User: What is the target, and where does the binder sit on it?

Reply: The target is a Rho termination factor N-terminal domain-containing protein from Marinilactibacillus psychrotolerans. The binder, an antibody Fv, covers a site made of loops, strand and helix, with both acidic and basic side chains. Every structure and binding outcome here is computed, not measured.

User: Here is the target: MEDKQYVAVEYFRDMEDENTEYDFGTIYPREGVDVPEERIQSLLTGKNRRNKKMIMEIKRLDPKLSKEEELEALKVDELKELAEQKEVEYDSKTTKPQLIKALLEAKE
And here is the starting binder: VH: EVQLVESGGGLVQPGGSLRLSCAASGFTVSDNPMHWVRQAPGKGLEWVGALFESGRTSYNSNLKSRFTISRDTSKNTVYLQMNSLRAEDTAVYYCARGGGLVGDYYFDYWGQGTLVTVSS VL: DIQMTQSPSSLSASVGDRVTITCRASESIIDDLSWYQQKPGKAPKLLIYNANNLQSGVPSRFSGSGSGTDFTLTISSLQPEDFATYYCKQEFMLPLTFGQGTKVEIK

Modelled complex:
């Protein structure tokens, strides 16, 4: 069975994997690392130290894709939820690419 | 109620080996990060290493070639294998549980400690 | 490695005194800091986690503050059972590191 793929949607350091850093838009987990399902669910749901969704599920992507291209796999509703979590402004005229760009430029 | 009980300490000669045990009750050892911390007599606390939920380990760099942390989930016990012991390894060794949620690494429960003395 | 420096190394105080212990990190650890109390012959006990959260069962006279590099543990009114050694620990990155400790003694 092939693994699900996730993208980091918040910055975090994974101390359980040699201090690996994940920036917004980075594939989680890094190649070759197995992560327990309970940890995945904690990061997906916000039941974690930061009280935030730290990763989101995406369709499988070509690993050579840019962070922007990887975020295209998220639904607009998911991107809006992230914008609210990150306090990034948007309105009814904001396109999906504009929202992704704004999220990539947002400070934590 | 969460409890941690270390055992296996004692007197050992330089160059020797010793395995410490940390028997846990009130939780499953694979559900939390588990750590070893040591304290030389009259000195402060030094982190030795950790065994994470995934089975991955990490160690203080000055110890990683000589010390190994493992677990046996059927016995709900974490181990610290210490090899090539030196006088400076003389300390009380504590096991500690990482508490809280994913991403928290404060130690909410500690064992009573077990003394390791490395001396001729 | 992140170095944690506590001040003072020791202090003498009377019951009822306000006690302040500081901990400085060699680089920013944001709020990834915990405080522990250790009495002679005993294991450490968690007091404060994530810089300013009081652990369950710890008296409210204990409080933590600070962020970045400078952190403070305060005991608002020292009690007889508070004479102990106090340690801070950073958990921002591995290896986890402790301060050298602050011994609080009876005057």

Binder residues are marked HC (heavy chain) or LC (light chain) and numbered sequentially along each chain; unmarked residues are the target's. Each round is compared with the incumbent, the best design so far. What happens to affinity with HC Arg56Met/Leu101Phe?

Reply: Predicted affinity falls sharply. In the starting design, HC Arg56 hydrogen-bonds to the backbone of Glu16 and Asp34, and HC Leu101 rests against Asn48. Methionine cannot donate those bonds, but the variant has no reliable pose, and either edit could be responsible.

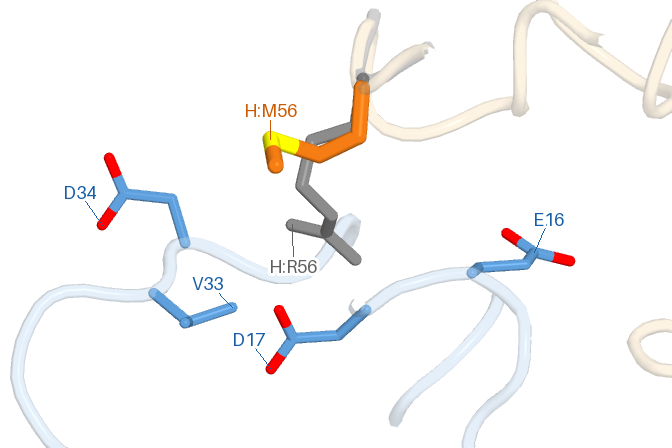
HC Arg56Met laid onto the earlier pose near Glu16 and Asp34, with the old side chain gray, the new one orange and target residues blue. Dashes in these pictures mark polar contacts in a single prediction; the text goes by what most predictions agree on, which may be fewer bonds.

User: Is HC Leu101Asn/Tyr105Ser an improvement?

Reply: No, it is predicted to be a long step backward. HC Tyr105 lies against Met15 and Glu16 and hydrogen-bonds to the latter. Serine is probably too short for that, although HC Leu101 changes too, and no dependable complex emerges.

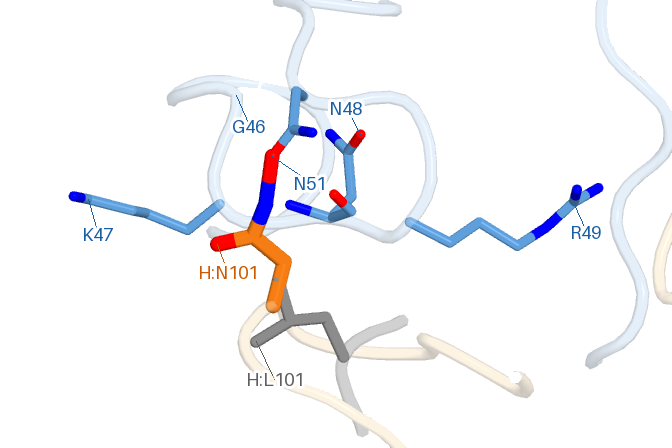
HC Leu101Asn near Asn48 and Arg49.

User: Is HC Phe52Ser with LC Leu94Lys favourable?

Reply: No, strongly unfavourable in the prediction. HC Phe52 packs against Glu16 and LC Leu94 against Met15. Trading both for polar side chains plausibly weakens the hold on that loop, but the new pose is too uncertain to tell.

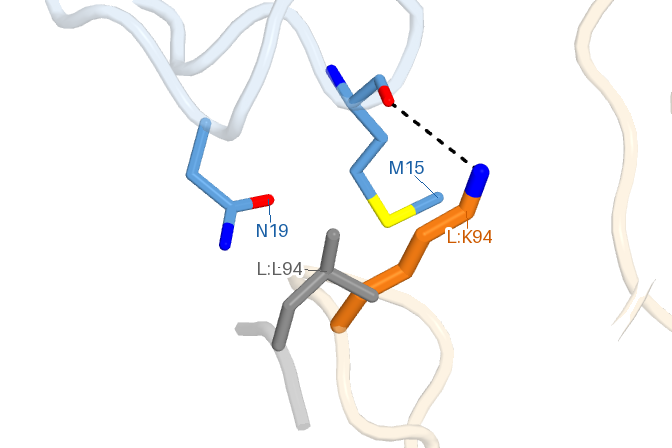
LC Leu94Lys near Met15 and Asn19.

User: Up, down or flat for HC Leu101Gly with LC Met93Ser?

Reply: Far down, as modelled, with no trustworthy pose. The edits strip away side chains that touch Asn48 and Arg13, respectively. HC Leu101 has only changed alongside other residues, so its own importance remains unclear.

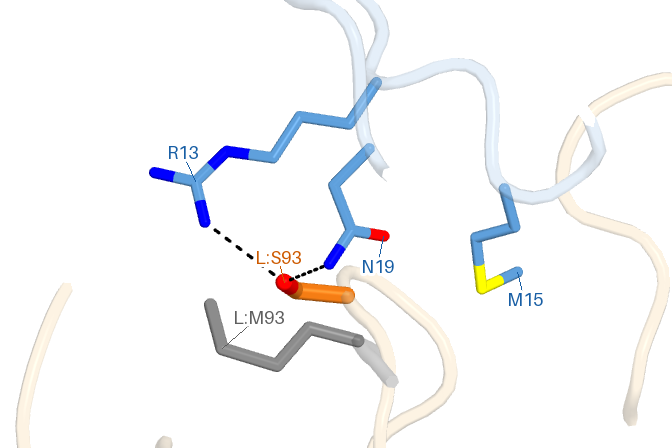
LC Met93Ser near Arg13, Met15 and Asn19.

User: Tell me what HC Asp104Glu does to affinity.

Reply: It lowers predicted affinity. The aspartate in CDR-H3 forms a salt bridge with Arg49; glutamate still touches that arginine but loses the bridge. The charge is the same, so the extra carbon probably misplaces the carboxylate.

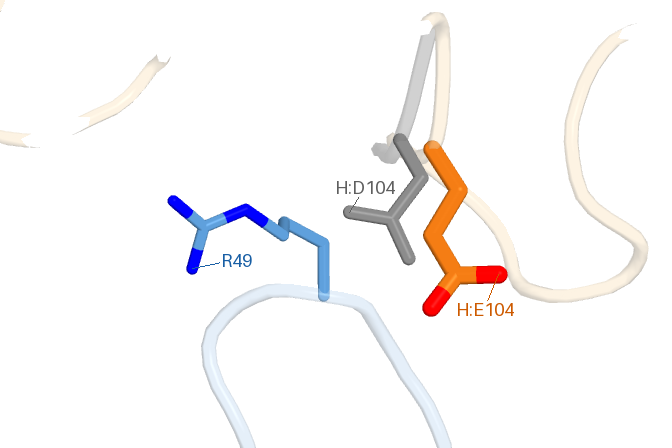
HC Asp104Glu beside Arg49.

User: Which way does HC Gly103Phe shift affinity?

Reply: Upward; affinity likely rises. Glycine only grazes Arg49, whereas phenylalanine nestles against Phe12, Leu43, Asn48, Arg50 and Met54. The ring appears to fill a partly hydrophobic pocket that was unused. Elsewhere, HC Arg56 gives up its bond to Asp34, gains a salt bridge with Asp17 and nears the like-charged Arg30. This variant becomes the incumbent.

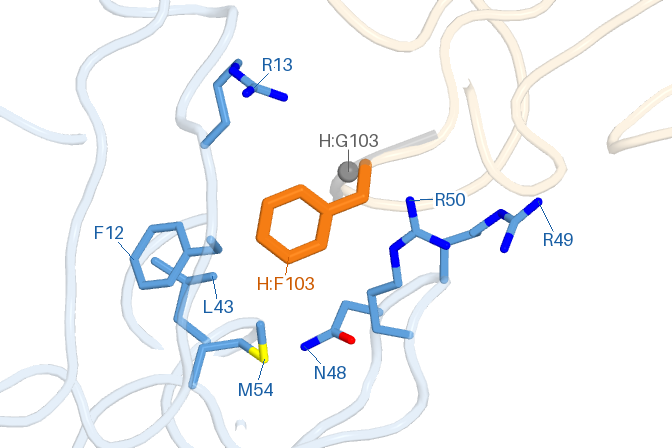
HC Gly103Phe among Phe12, Leu43, Asn48, Arg50 and Met54.

User: What happens with LC Asn50Tyr?

Reply: Predicted affinity falls. This CDR-L2 asparagine both touches Arg49 and hydrogen-bonds to it. Tyrosine keeps the contact without the bond, suggesting that a small, well-placed polar group serves better than a ring here.

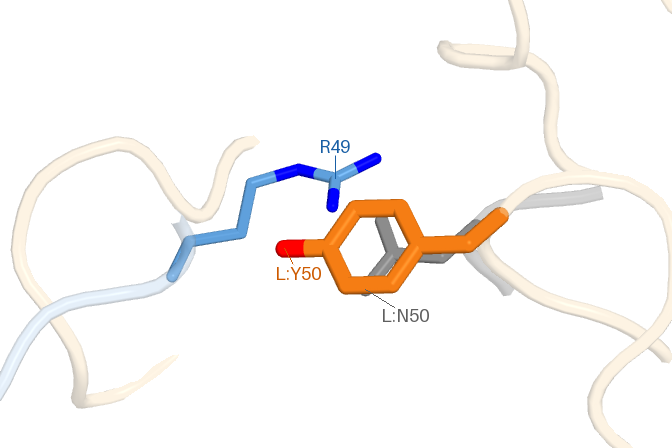
LC Asn50Tyr beside Arg49.

User: Does HC Arg56Lys/Val102Gly improve on the incumbent?

Reply: No, it is computed to be much worse, and its placement is uncertain. Lysine keeps the charge that pairs with Asp17 but has fewer hydrogen-bond donors. Glycine removes the side chain that HC Val102 sets against Arg39, Ser42 and Asn48. Either loss could matter.

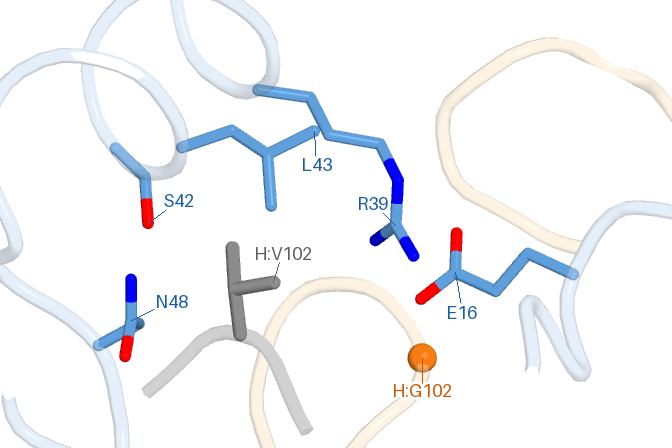
HC Val102Gly laid onto the earlier pose near Arg39, Ser42 and Asn48.

User: Is HC Gly98Asn with LC Glu91Asp a favourable change?

Reply: Yes, the prediction is favourable, though the contacts do not explain why. HC position 98 has no lasting target contact before or after, LC position 91 only brushes Met15 either way, and LC Met93 loses touch with Arg13. An effect on loop shape is conceivable. Both edits carry forward.

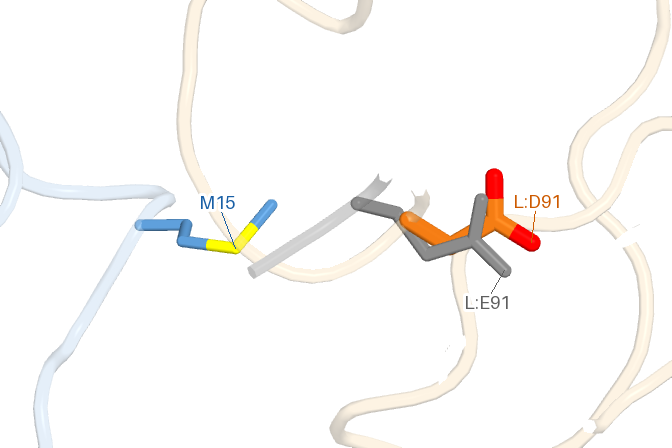
LC Glu91Asp near Met15.

User: Up, down or flat for HC Val102Ile?

Reply: Down, in the prediction. Isoleucine keeps the backbone hydrogen bond with Arg49 and the packing against Arg39 and Ser42, but loses Asn48. Even one extra methyl group seems to disturb the fit.

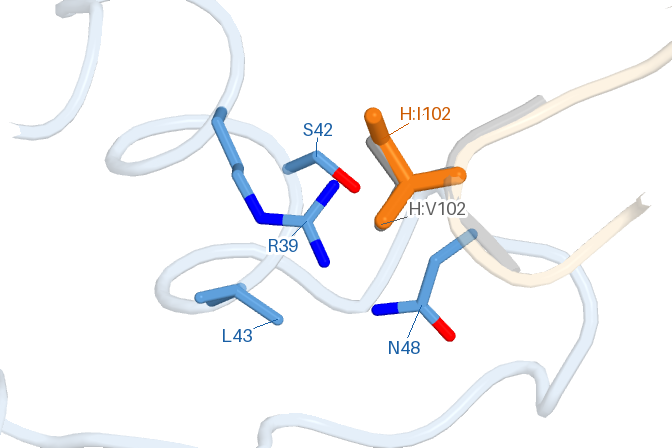
HC Val102Ile near Arg39, Ser42 and Asn48.

User: Tell me what LC Phe92Trp does.

Reply: It leaves predicted affinity about the same. Either CDR-L3 ring lies against Arg13, and the backbone hydrogen bond to that residue persists. The larger ring is tolerated without clear benefit, so the incumbent stays.

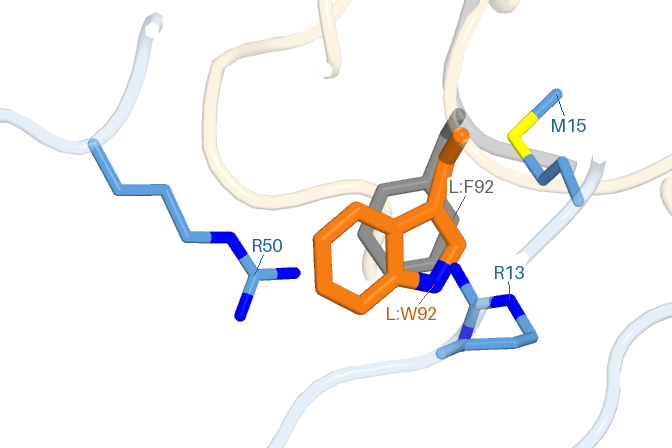
LC Phe92Trp near Arg13.

User: Predict the direction for HC Val102Phe.

Reply: Downward; affinity likely drops. The ring reaches Glu16 and Leu43 and keeps Arg39, but leaves Ser42 and Asn48. The backbone bond survives, and HC Glu53 gains a salt bridge with Arg39, yet that is not enough. As with isoleucine, a side chain larger than valine seems to sit less well.

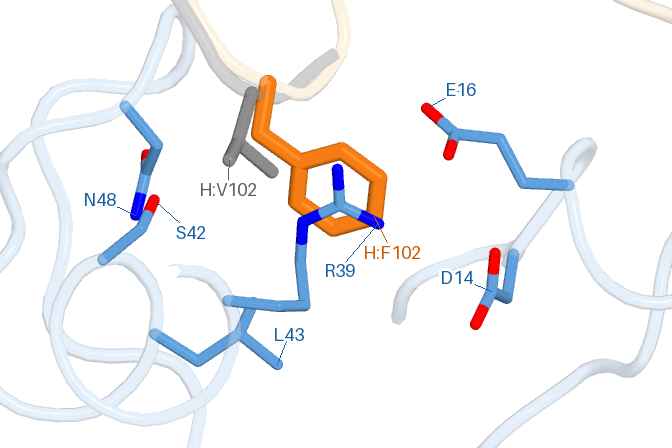
HC Val102Phe near Glu16, Arg39, Ser42, Leu43 and Asn48.

User: What happens to affinity with HC Phe103Tyr/Tyr105Asp?

Reply: It falls steeply in the prediction, which finds no convincing pose. The first edit adds a hydroxyl to the ring in the pocket by Phe12 and Met54. The second replaces the ring against Met15 and Glu16 with an acid that could repel Glu16. Their effects cannot be separated.

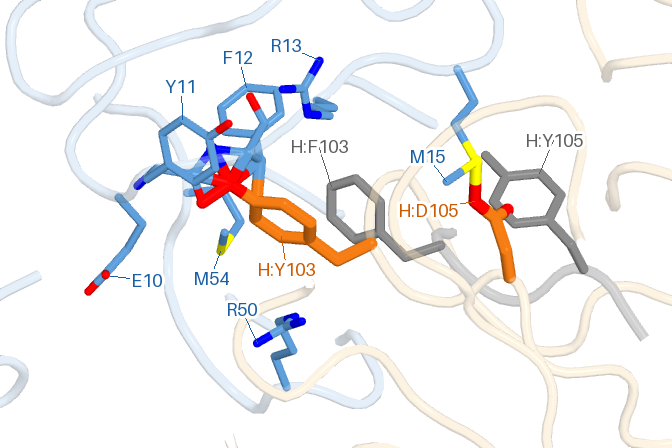
HC Phe103Tyr/Tyr105Asp near Phe12, Met15 and Met54.

User: Is HC Phe52Leu/Ser54Leu an improvement?

Reply: No, it is a predicted step backward. In CDR-H2, HC Leu52 still touches Glu16, while HC Leu54 keeps Pro36 and adds Val35 and Glu16, including a backbone hydrogen bond. However, HC Arg56 loses its bond to Glu16, HC Tyr105 its packing there, and HC Val102 its contact with Asn48. The local gains may come at the neighbours' expense.

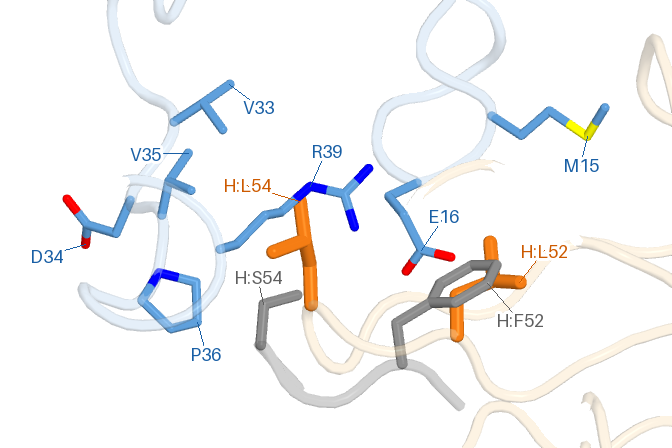
HC Phe52Leu/Ser54Leu near Glu16, Val35 and Pro36.

User: Is HC Glu53Pro with LC Ile30Asp favourable?

Reply: Yes, it is predicted to be favourable. HC Glu53 sits close to the like-charged Glu16 and Glu38, whereas proline is neutral and only skims Glu16 and Pro36. Relieving that repulsion may help, even though HC Asp31 now nears Glu38 and HC Arg56 loses its bond to Glu16. LC position 30 has no stable contact in either form, but a contribution cannot be excluded. Both edits join the incumbent.

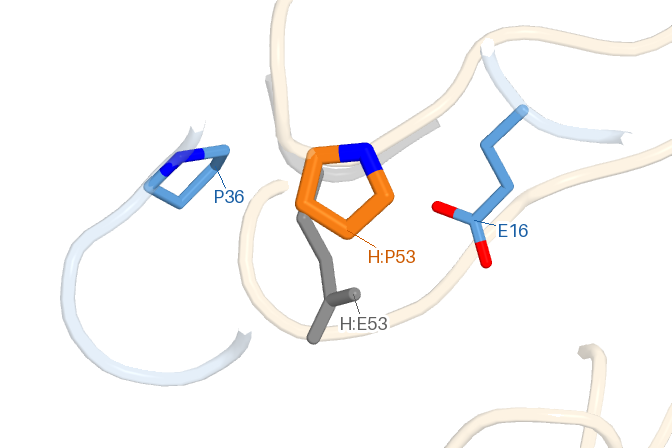
HC Glu53Pro near Glu16 and Pro36.

User: Up, down or flat for HC Asp104Gln with LC Phe92Gln?

Reply: Down, as computed. HC Gln104 touches Arg49 but cannot form a salt bridge, and that arginine also loses its bridge to LC Asp32 and its hydrogen bond to LC Asn50. LC Gln92 keeps neither the packing nor the backbone bond with Arg13. The hold on both arginines loosens, so both edits may contribute.

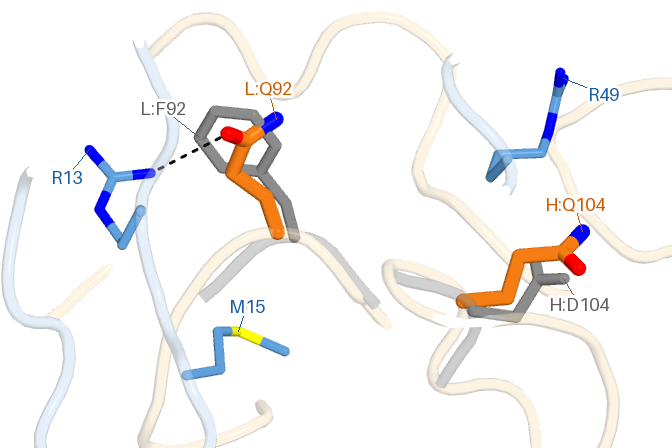
LC Phe92Gln and HC Asp104Gln near Arg13 and Arg49.

User: Tell me what HC Arg56Ile with LC Leu94Tyr does.

Reply: The pair lowers predicted affinity. HC Ile56 touches Asp17 and Val33 and removes the like-charge pairing with Arg30, but forfeits the Asp17 salt bridge. LC Tyr94 loses leucine's close contact with Met15 and the backbone hydrogen bond to Asn19. Either could account for the drop.

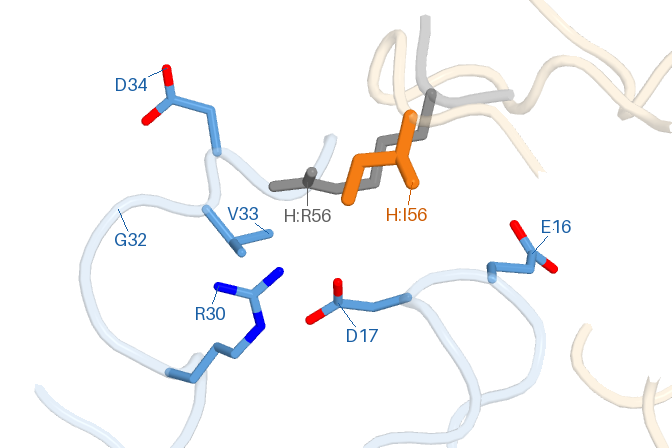
HC Arg56Ile near Asp17, Arg30 and Val33.

User: Which design comes out best overall?

Reply: The one carrying HC Glu53Pro/Gly98Asn/Gly103Phe and LC Ile30Asp/Glu91Asp. It is predicted to bind far better than the starting design, with a confidently modelled interface.

Its sequence is: VH: EVQLVESGGGLVQPGGSLRLSCAASGFTVSDNPMHWVRQAPGKGLEWVGALFPSGRTSYNSNLKSRFTISRDTSKNTVYLQMNSLRAEDTAVYYCARNGGLVFDYYFDYWGQGTLVTVSS VL: DIQMTQSPSSLSASVGDRVTITCRASESIDDDLSWYQQKPGKAPKLLIYNANNLQSGVPSRFSGSGSGTDFTLTISSLQPEDFATYYCKQDFMLPLTFGQGTKVEIK

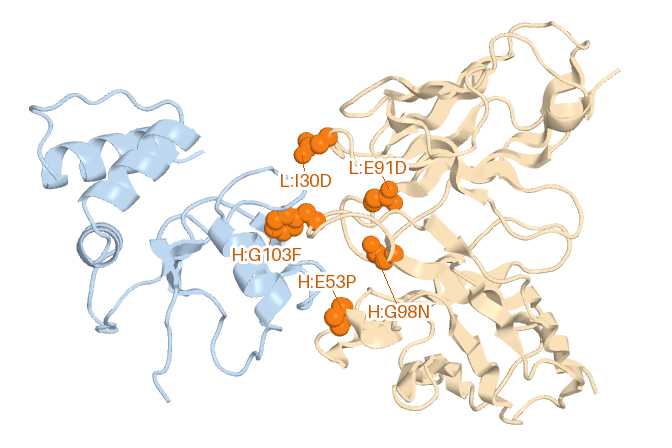
The whole final complex, with the target pale blue, the binder pale orange and side chains that differ from the start as orange spheres.

User: So what does this target want from a binder?

Reply: The predictions favor phenylalanine at HC 103, filling the pocket by Phe12, Leu43 and Met54, with a compact valine at HC 102. They also favor precise polar partners for Arg49: salt bridges from HC Asp104, LC Asp31 and LC Asp32, and a hydrogen bond from LC Asn50. Arg13 suits an aromatic ring at LC 92, either phenylalanine or tryptophan.

Around Met15, Glu16 and Asp17, the best design keeps HC Phe52, HC Tyr105 and LC Leu94 for packing and HC Arg56 for a salt bridge, with a neutral proline at HC 53. The support for these is less direct, because each changes only in paired edits.

The predictions argue against enlarging HC Val102, lengthening HC Asp104 or putting tyrosine at LC 50, and more tentatively against placing acids near Glu16. Added bulk appears to pay where it fills unused space, and not where it displaces a contact already in place.